# A helical minibinder against a Salmonella MafI family immunity protein

The starting design was a 94-residue minibinder that laid its first two helices against a MafI family immunity protein from Salmonella.

Target sequence: MDAHILEACTEEVKHILFEEYHFKSIEELWERSLDEEFLAELYQQFKFITEKYGVNGDELDSILDTL

Starting binder sequence: SNEELKELAKSALELYEKVMARAPEAQQRLRKLLKGFYETVREAMRTGSPRIAQRVFLLYDMLSRVLRTILEEGGDSPEADRLIREMAEVIAAQ

Predicted complex (target, then binder):
Amino acid sequence: MDAHILEACTEEVKHILFEEYHFKSIEELWERSLDEEFLAELYQQFKFITEKYGVNGDELDSILDTL
Amino acid sequence: SNEELKELAKSALELYEKVMARAPEAQQRLRKLLKGFYETVREAMRTGSPRIAQRVFLLYDMLSRVLRTILEEGGDSPEADRLIREMAEVIAAQ
């Protein structure tokens, strides 16, 4: 993956999770994702990001692990 | 029940947040355990499997012991190190 694409994707993921959803940590996201309605909404957000940046699910998971 | 599983997941997060206030340097090791625990909870809720739910209860017991040991002894505790390795082995064996 291109380093500039990785950086831009990471910053957008951080913005959505920490500024729009106001999560304190990725671990809070994991707990919140047990709710089916939230998970469905989150899936659509992540699908949009993966299509926008051309990243796959494994690459997105790797990004989430860095947060 | 899924309600019981959600209560365990919430309890784990609350305890984890207390540990992060005291021993933030343990984050990467604990994050791996928490990820494995939450993945197991999600699978138990998705499938309704009693066997996976039993695994959630086992992992919660192990995780809570890790976290409480760190709260009592600090992030450099040899007992916590041992408990972390034991839980990681259980997660990997799945």

The binder's first helix met an acidic stretch of the target made up of Glu27, Glu28 and Glu31. Its second helix ran past the target's Trp30 and Leu34, while two of its basic side chains, Arg31 and Lys35, reached toward nearby carboxylates. All structures and outcomes described here came from a model's predictions, and none was measured in an experiment. Each mutant carried one swap and was compared with the best design so far.

## The first helix and the acidic stretch

L13E replaced a binder leucine that lay against the target's Glu27, Glu28 and Glu31. The mutant was expected to be a much weaker binder, and it could not be placed on the target with confidence. Leucine can rest on the methylene groups of glutamates without disturbing their charges, whereas a carboxylate among three others was probably repelled.

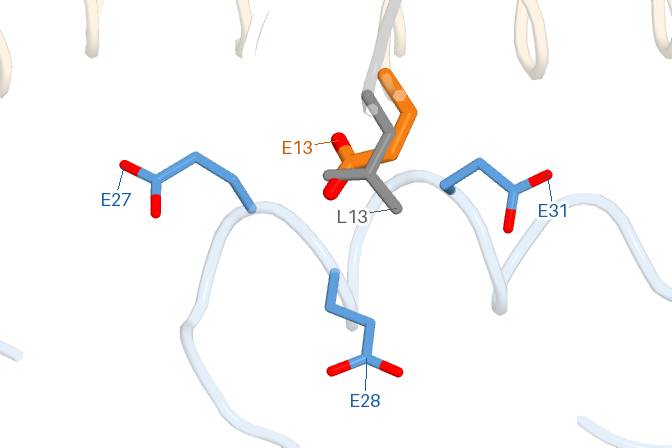
The L13E swap beside the target's Glu27, Glu28 and Glu31, with the old side chain in gray, the new one in orange and target residues in blue. In every panel, a dashed line is a polar contact in that particular model; the text goes by what most predictions agree on, which may be fewer bonds.

One turn along the helix, E17D shortened a glutamate that formed a salt bridge with the target's Lys24. Predicted binding was essentially unchanged. The aspartate held no lasting contact with the target, which suggested that the bridge had contributed little.

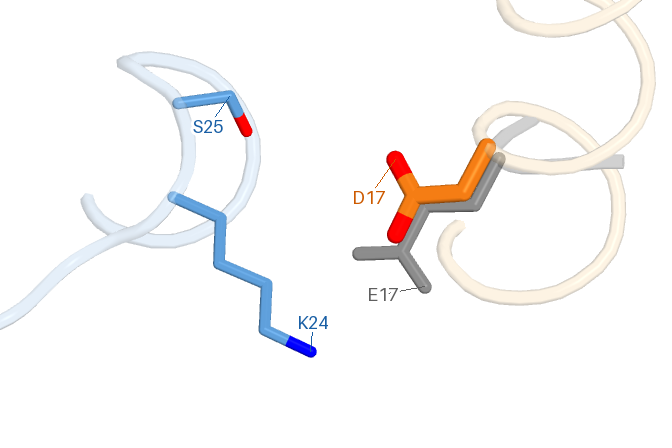
The E17D swap, with the target's Lys24 and Ser25.

## The central aromatic contact and its surroundings

On the second helix, the binder's Tyr38 rested on the target's Trp30, Glu31 and Leu34, and Y38W enlarged its ring. The swap was predicted to impair binding severely. No reliable arrangement of the two proteins emerged, perhaps because the two fused rings of tryptophan did not fit the space that held tyrosine.

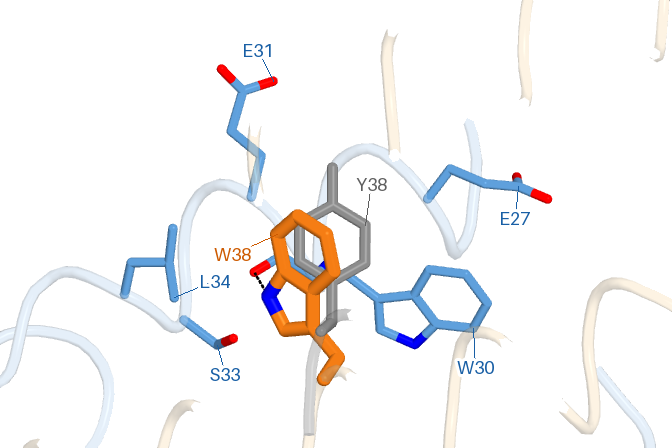
The Y38W swap among the target's Glu27, Trp30, Glu31, Ser33 and Leu34.

K10L removed a positive charge from the first helix, where the lysine only grazed the target's Glu31. The mutant was expected to bind about as well as the starting design. Leucine made the same faint contact, so the charge there appeared dispensable.

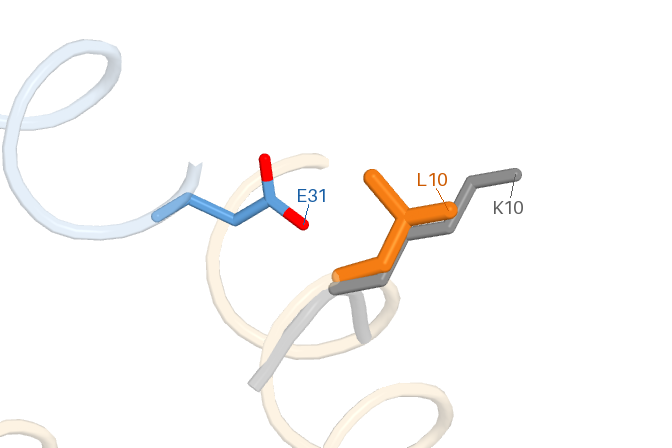
The K10L swap near the target's Glu31.

R31K altered a well-connected residue of the second helix. The binder's Arg31 formed a salt bridge with the target's Glu27, leaned on Trp30 and donated hydrogen bonds to the backbone of Asp65 and Leu67. This swap was predicted to improve binding, and the mutant became the best design so far.

Lysine kept the Trp30 contact and the hydrogen bond to Leu67, and it lay against Glu27 without the salt bridge. The loss of polar links did not explain the gain, though a slimmer cation may have settled more easily into the site.

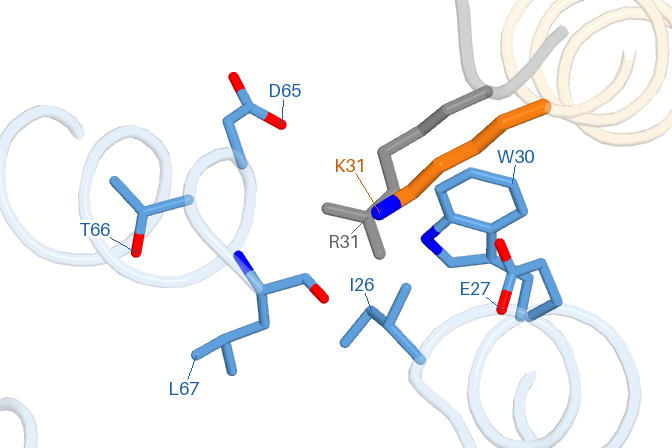
The R31K swap, with the target's Ile26, Glu27, Trp30, Asp65, Thr66 and Leu67.

## Where the two helices faced Glu31 and Leu34

A9L added bulk to the first helix at an alanine that just brushed the target's Glu31 and Leu34. A far weaker binder was expected, and its position on the target was uncertain. The light contact of alanine may have concealed a narrow gap, in which leucine would have held the surfaces apart.

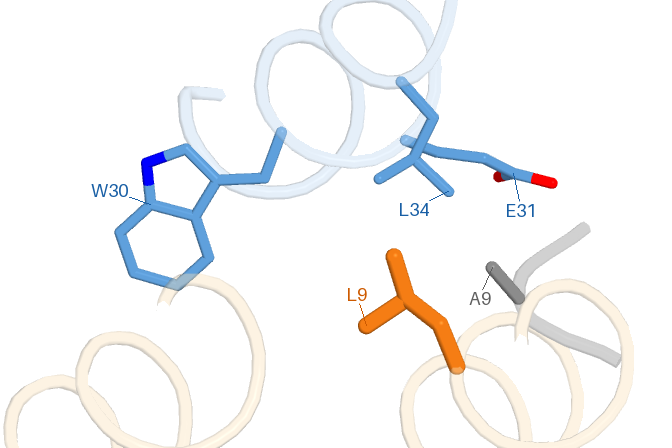
The A9L swap beside the target's Trp30, Glu31 and Leu34.

Y38M exchanged the binder's tyrosine, then lying on the target's Trp30 and Glu31, for a flexible hydrophobic chain. It was predicted to impair binding greatly. Methionine still touched both residues, so the contacts alone did not account for the loss. A flat, rigid ring probably fitted this surface in a way that a thin chain could not.

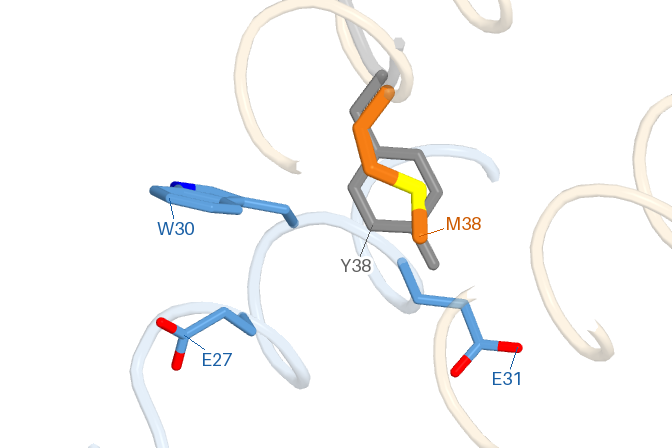
The Y38M swap, with the target's Glu27, Trp30 and Glu31.

A9G removed the methyl group with which the binder's Ala9 skimmed the target's Glu31 and Leu34. The mutant was expected to be a stronger binder and, carrying R31K as well, became the best design so far.

Glycine stayed in slight contact with the same pair, while the binder's Lys31 came away from the target's Glu27. Glycine usually costs a helix some stability, but together with the leucine result, the gain suggested that clearance mattered more at this position.

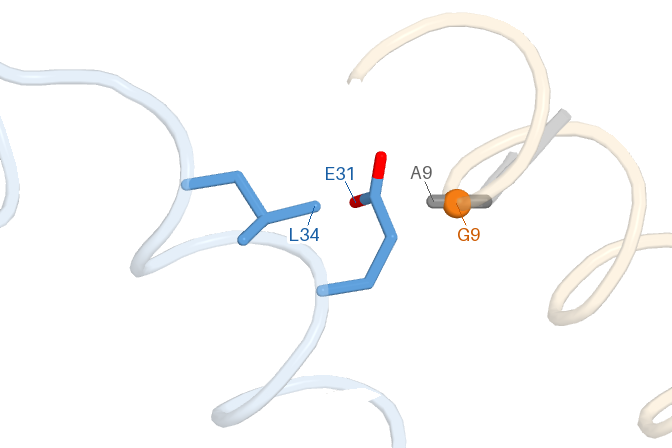
The A9G swap opposite the target's Glu31 and Leu34.

## The second helix along Trp30 and Leu34

Y38N put a small amide in place of the binder ring that covered the target's Trp30, Glu31 and Leu34. Binding was predicted to be heavily impaired, and the model found no dependable way to seat the mutant. Asparagine was presumably too short and too polar to cover this largely nonpolar patch.

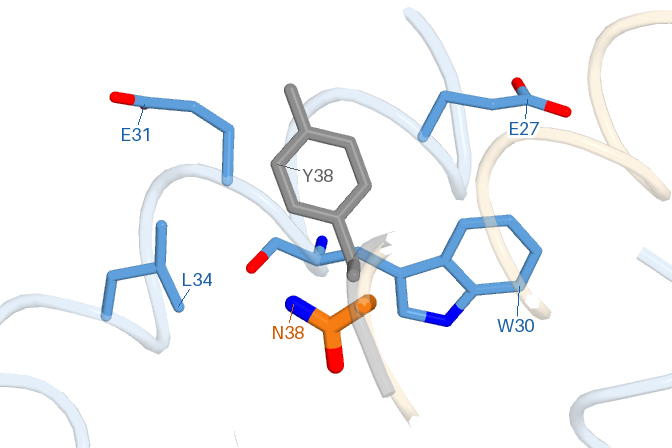
The Y38N mutant laid onto the earlier design's pose, with the target's Glu27, Trp30, Glu31 and Leu34.

Y38F took only the hydroxyl from the same tyrosine, which spanned the target's Trp30, Glu31 and Leu34. This mutant was expected to be a weaker binder, though by less than the other replacements at the position. Phenylalanine retained all three contacts. The six-membered ring therefore seemed to supply much of the fit, and the hydroxyl added something that no identified hydrogen bond explained.

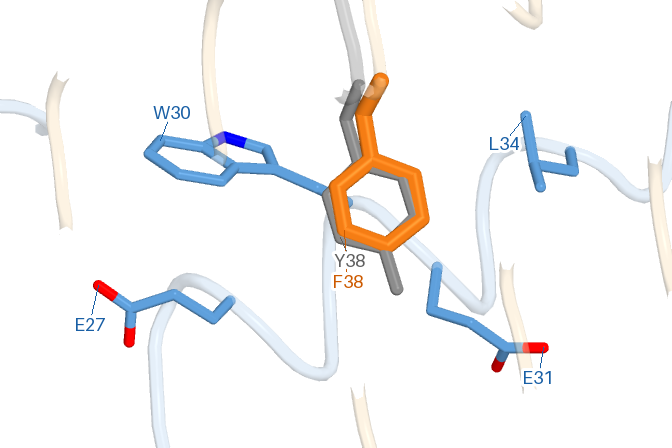
The Y38F swap, with the target's Glu27, Trp30, Glu31 and Leu34.

K31F introduced a ring where the binder's lysine leaned on the target's Trp30. The swap was predicted to impair binding. Phenylalanine touched more of the target, reaching Ile26 and Asp65 as well as Trp30, but brought no positive charge to these acidic surroundings. Taken with the arginine comparison, this pointed to a preference for a slender, basic side chain.

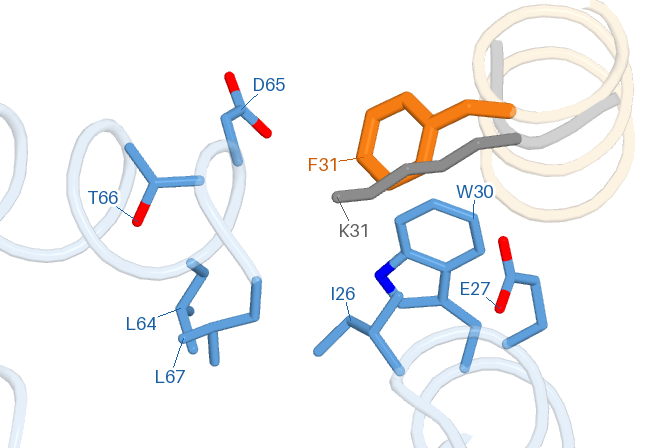
The K31F swap among the target's Ile26, Glu27, Trp30, Asp65 and Leu67.

V41A trimmed a binder valine that sat against the target's Leu34. Improved binding was predicted, and the swap joined R31K and A9G in the best design so far.

Alanine still met the target's Leu34. Elsewhere, the binder's Lys31 returned to the target's Glu27, and its Glu17 lost both the bridge to the target's Lys24 and an unfavorable approach to Glu28. A smaller side chain may have let the helices settle more comfortably around the target's leucine.

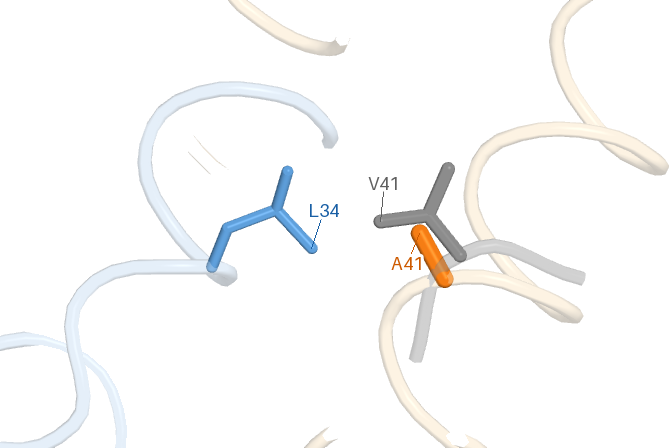
The V41A swap against the target's Leu34.

A41Y then placed a large aromatic group at that alanine, directly against the target's Leu34. The mutant was expected to be a much weaker binder. Tyrosine lay on the target's Ser33 and hydrogen-bonded to its backbone, and the whole binder shifted.

The binder's Lys6 left the target's Leu34 for a salt bridge with Glu36, and its Tyr16 gained a contact with Trp30, but its Leu13 lost hold of Glu27 and Glu28. The ring had probably forced a poorer overall fit, which the new bonds could not repay.

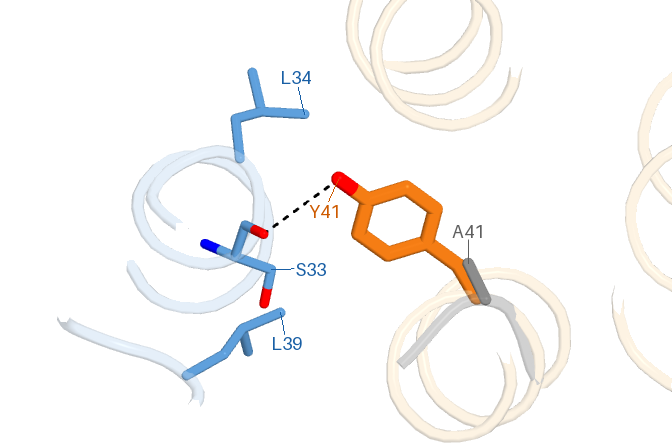
The A41Y swap with the old binder laid onto the new pose, beside the target's Ser33, Leu34 and Leu39.

## Polar side chains around the interface

E17Q neutralized a binder glutamate that by then had no persistent partner on the target. No real change in binding was predicted. Glutamine brushed the target's Glu28, and the binder's Arg42 lost its contact with the target's Leu39. As with aspartate, the position appeared to matter little.

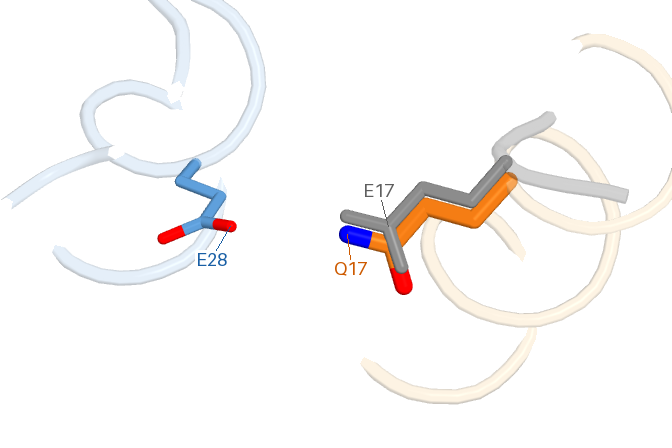
The E17Q swap near the target's Glu28.

K10R kept the charge of the binder lysine that skirted the target's Glu31 but spread it over a guanidinium group. The mutant was expected to be neither a stronger nor a weaker binder. Arginine remained at the fringe of Glu31, and the bridge from the binder's Glu17 to the target's Lys24 reappeared without evident benefit.

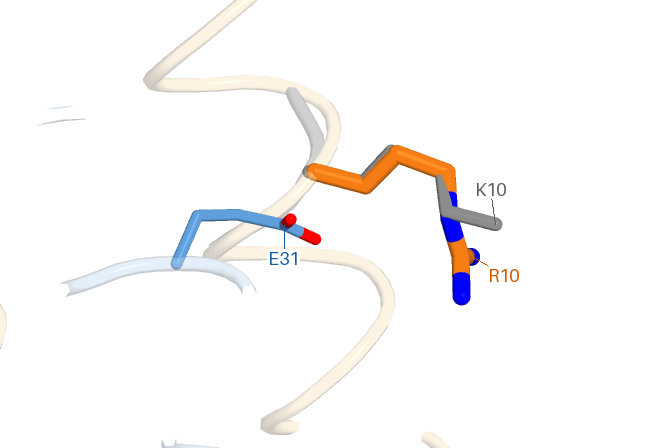
The K10R swap near the target's Glu31.

K35T shortened a second-helix lysine that stretched across the target's Trp30 to form a salt bridge with Asp65. Predicted binding was impaired. Threonine scarcely reached Trp30 and made no bridge. The binder's Lys31 and Leu34 also lost contact with Trp30, and Lys31 left Glu27, while the binder's Glu17 moved back toward the target's Lys24 and Glu28.

Lysine had probably served twice over, with its hydrocarbon stem on the indole ring and its charged tip at the aspartate.

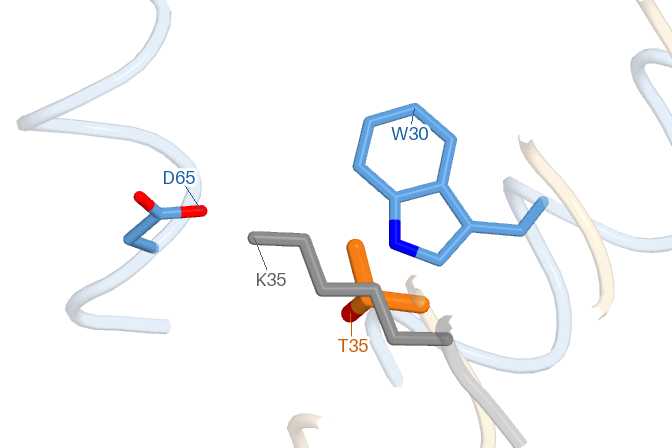
The K35T swap, with the target's Trp30 and Asp65.

S49D added a negative charge in a binder loop, where serine had no regular contact with the target. The swap left predicted binding about where it was. Aspartate also stayed clear of the target, presumably too far away for its charge to count.

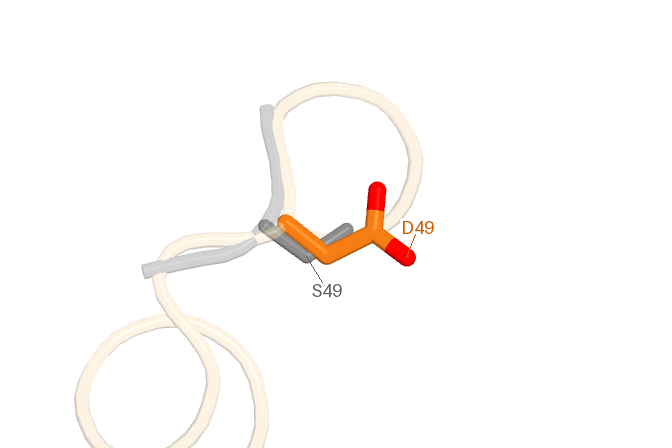
The S49D swap, with no target residue close enough to be drawn.

Y16D replaced a first-helix tyrosine that lay against the target's Glu27 and hydrogen-bonded to it. The mutant was expected to bind about as well as the best design so far. Yet aspartate sat near the like charge of Glu27, the binder's Lys31 lost contact with that residue, and its Glu17 approached the target's Glu28. The contacts did not explain this tolerance.

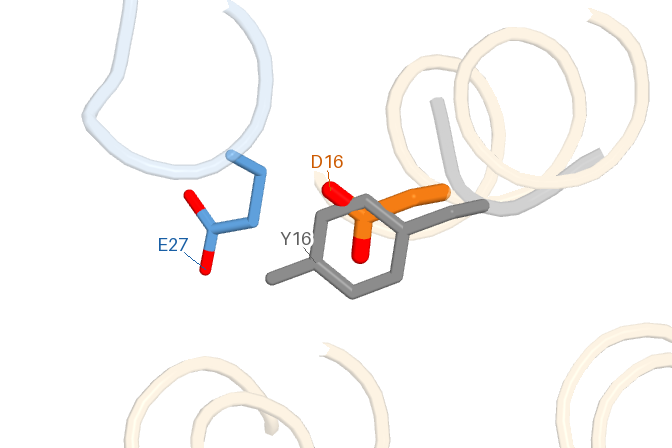
The Y16D swap beside the target's Glu27.

## What the target asked of a binder

The best design overall combined A9G, R31K and V41A, each of which made a side chain smaller. It was expected to be a far stronger binder than the starting design, and its interface was modelled with confidence.

Final binder sequence: SNEELKELGKSALELYEKVMARAPEAQQRLKKLLKGFYETAREAMRTGSPRIAQRVFLLYDMLSRVLRTILEEGGDSPEADRLIREMAEVIAAQ

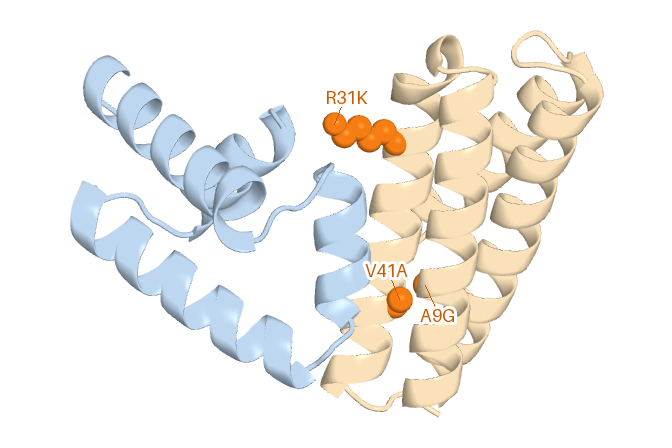
The final complex, with the target in pale blue, the binder in pale orange and the side chains that differ from the start as orange spheres.

The predictions favored an interface built around the target's Trp30 and Leu34. Binder position 38 needed tyrosine, with phenylalanine a poorer substitute and larger, nonaromatic or small polar residues far worse. Lysine was preferred at binder positions 31 and 35, where long stems could lie on Trp30 and positive tips could reach the Leu67 backbone and Asp65, respectively.

Near the target's Leu34, the predictions favored leaving room, with glycine at binder position 9 and alanine at 41. The binder's Lys6, Leu34, Arg42 and Met45 also touched the target, but their roles went untested. Binder position 13 favored leucine over glutamate against the acidic stretch, whereas positions 10, 16, 17 and 49 tolerated the swaps tried.

The changes to avoid were a negative charge at binder position 13, bulk at 9 or 41, replacement of Tyr38, and loss of the basic side chain at 31 or 35. Throughout, an added contact was no guarantee of better predicted binding, and a close fit seemed to matter more.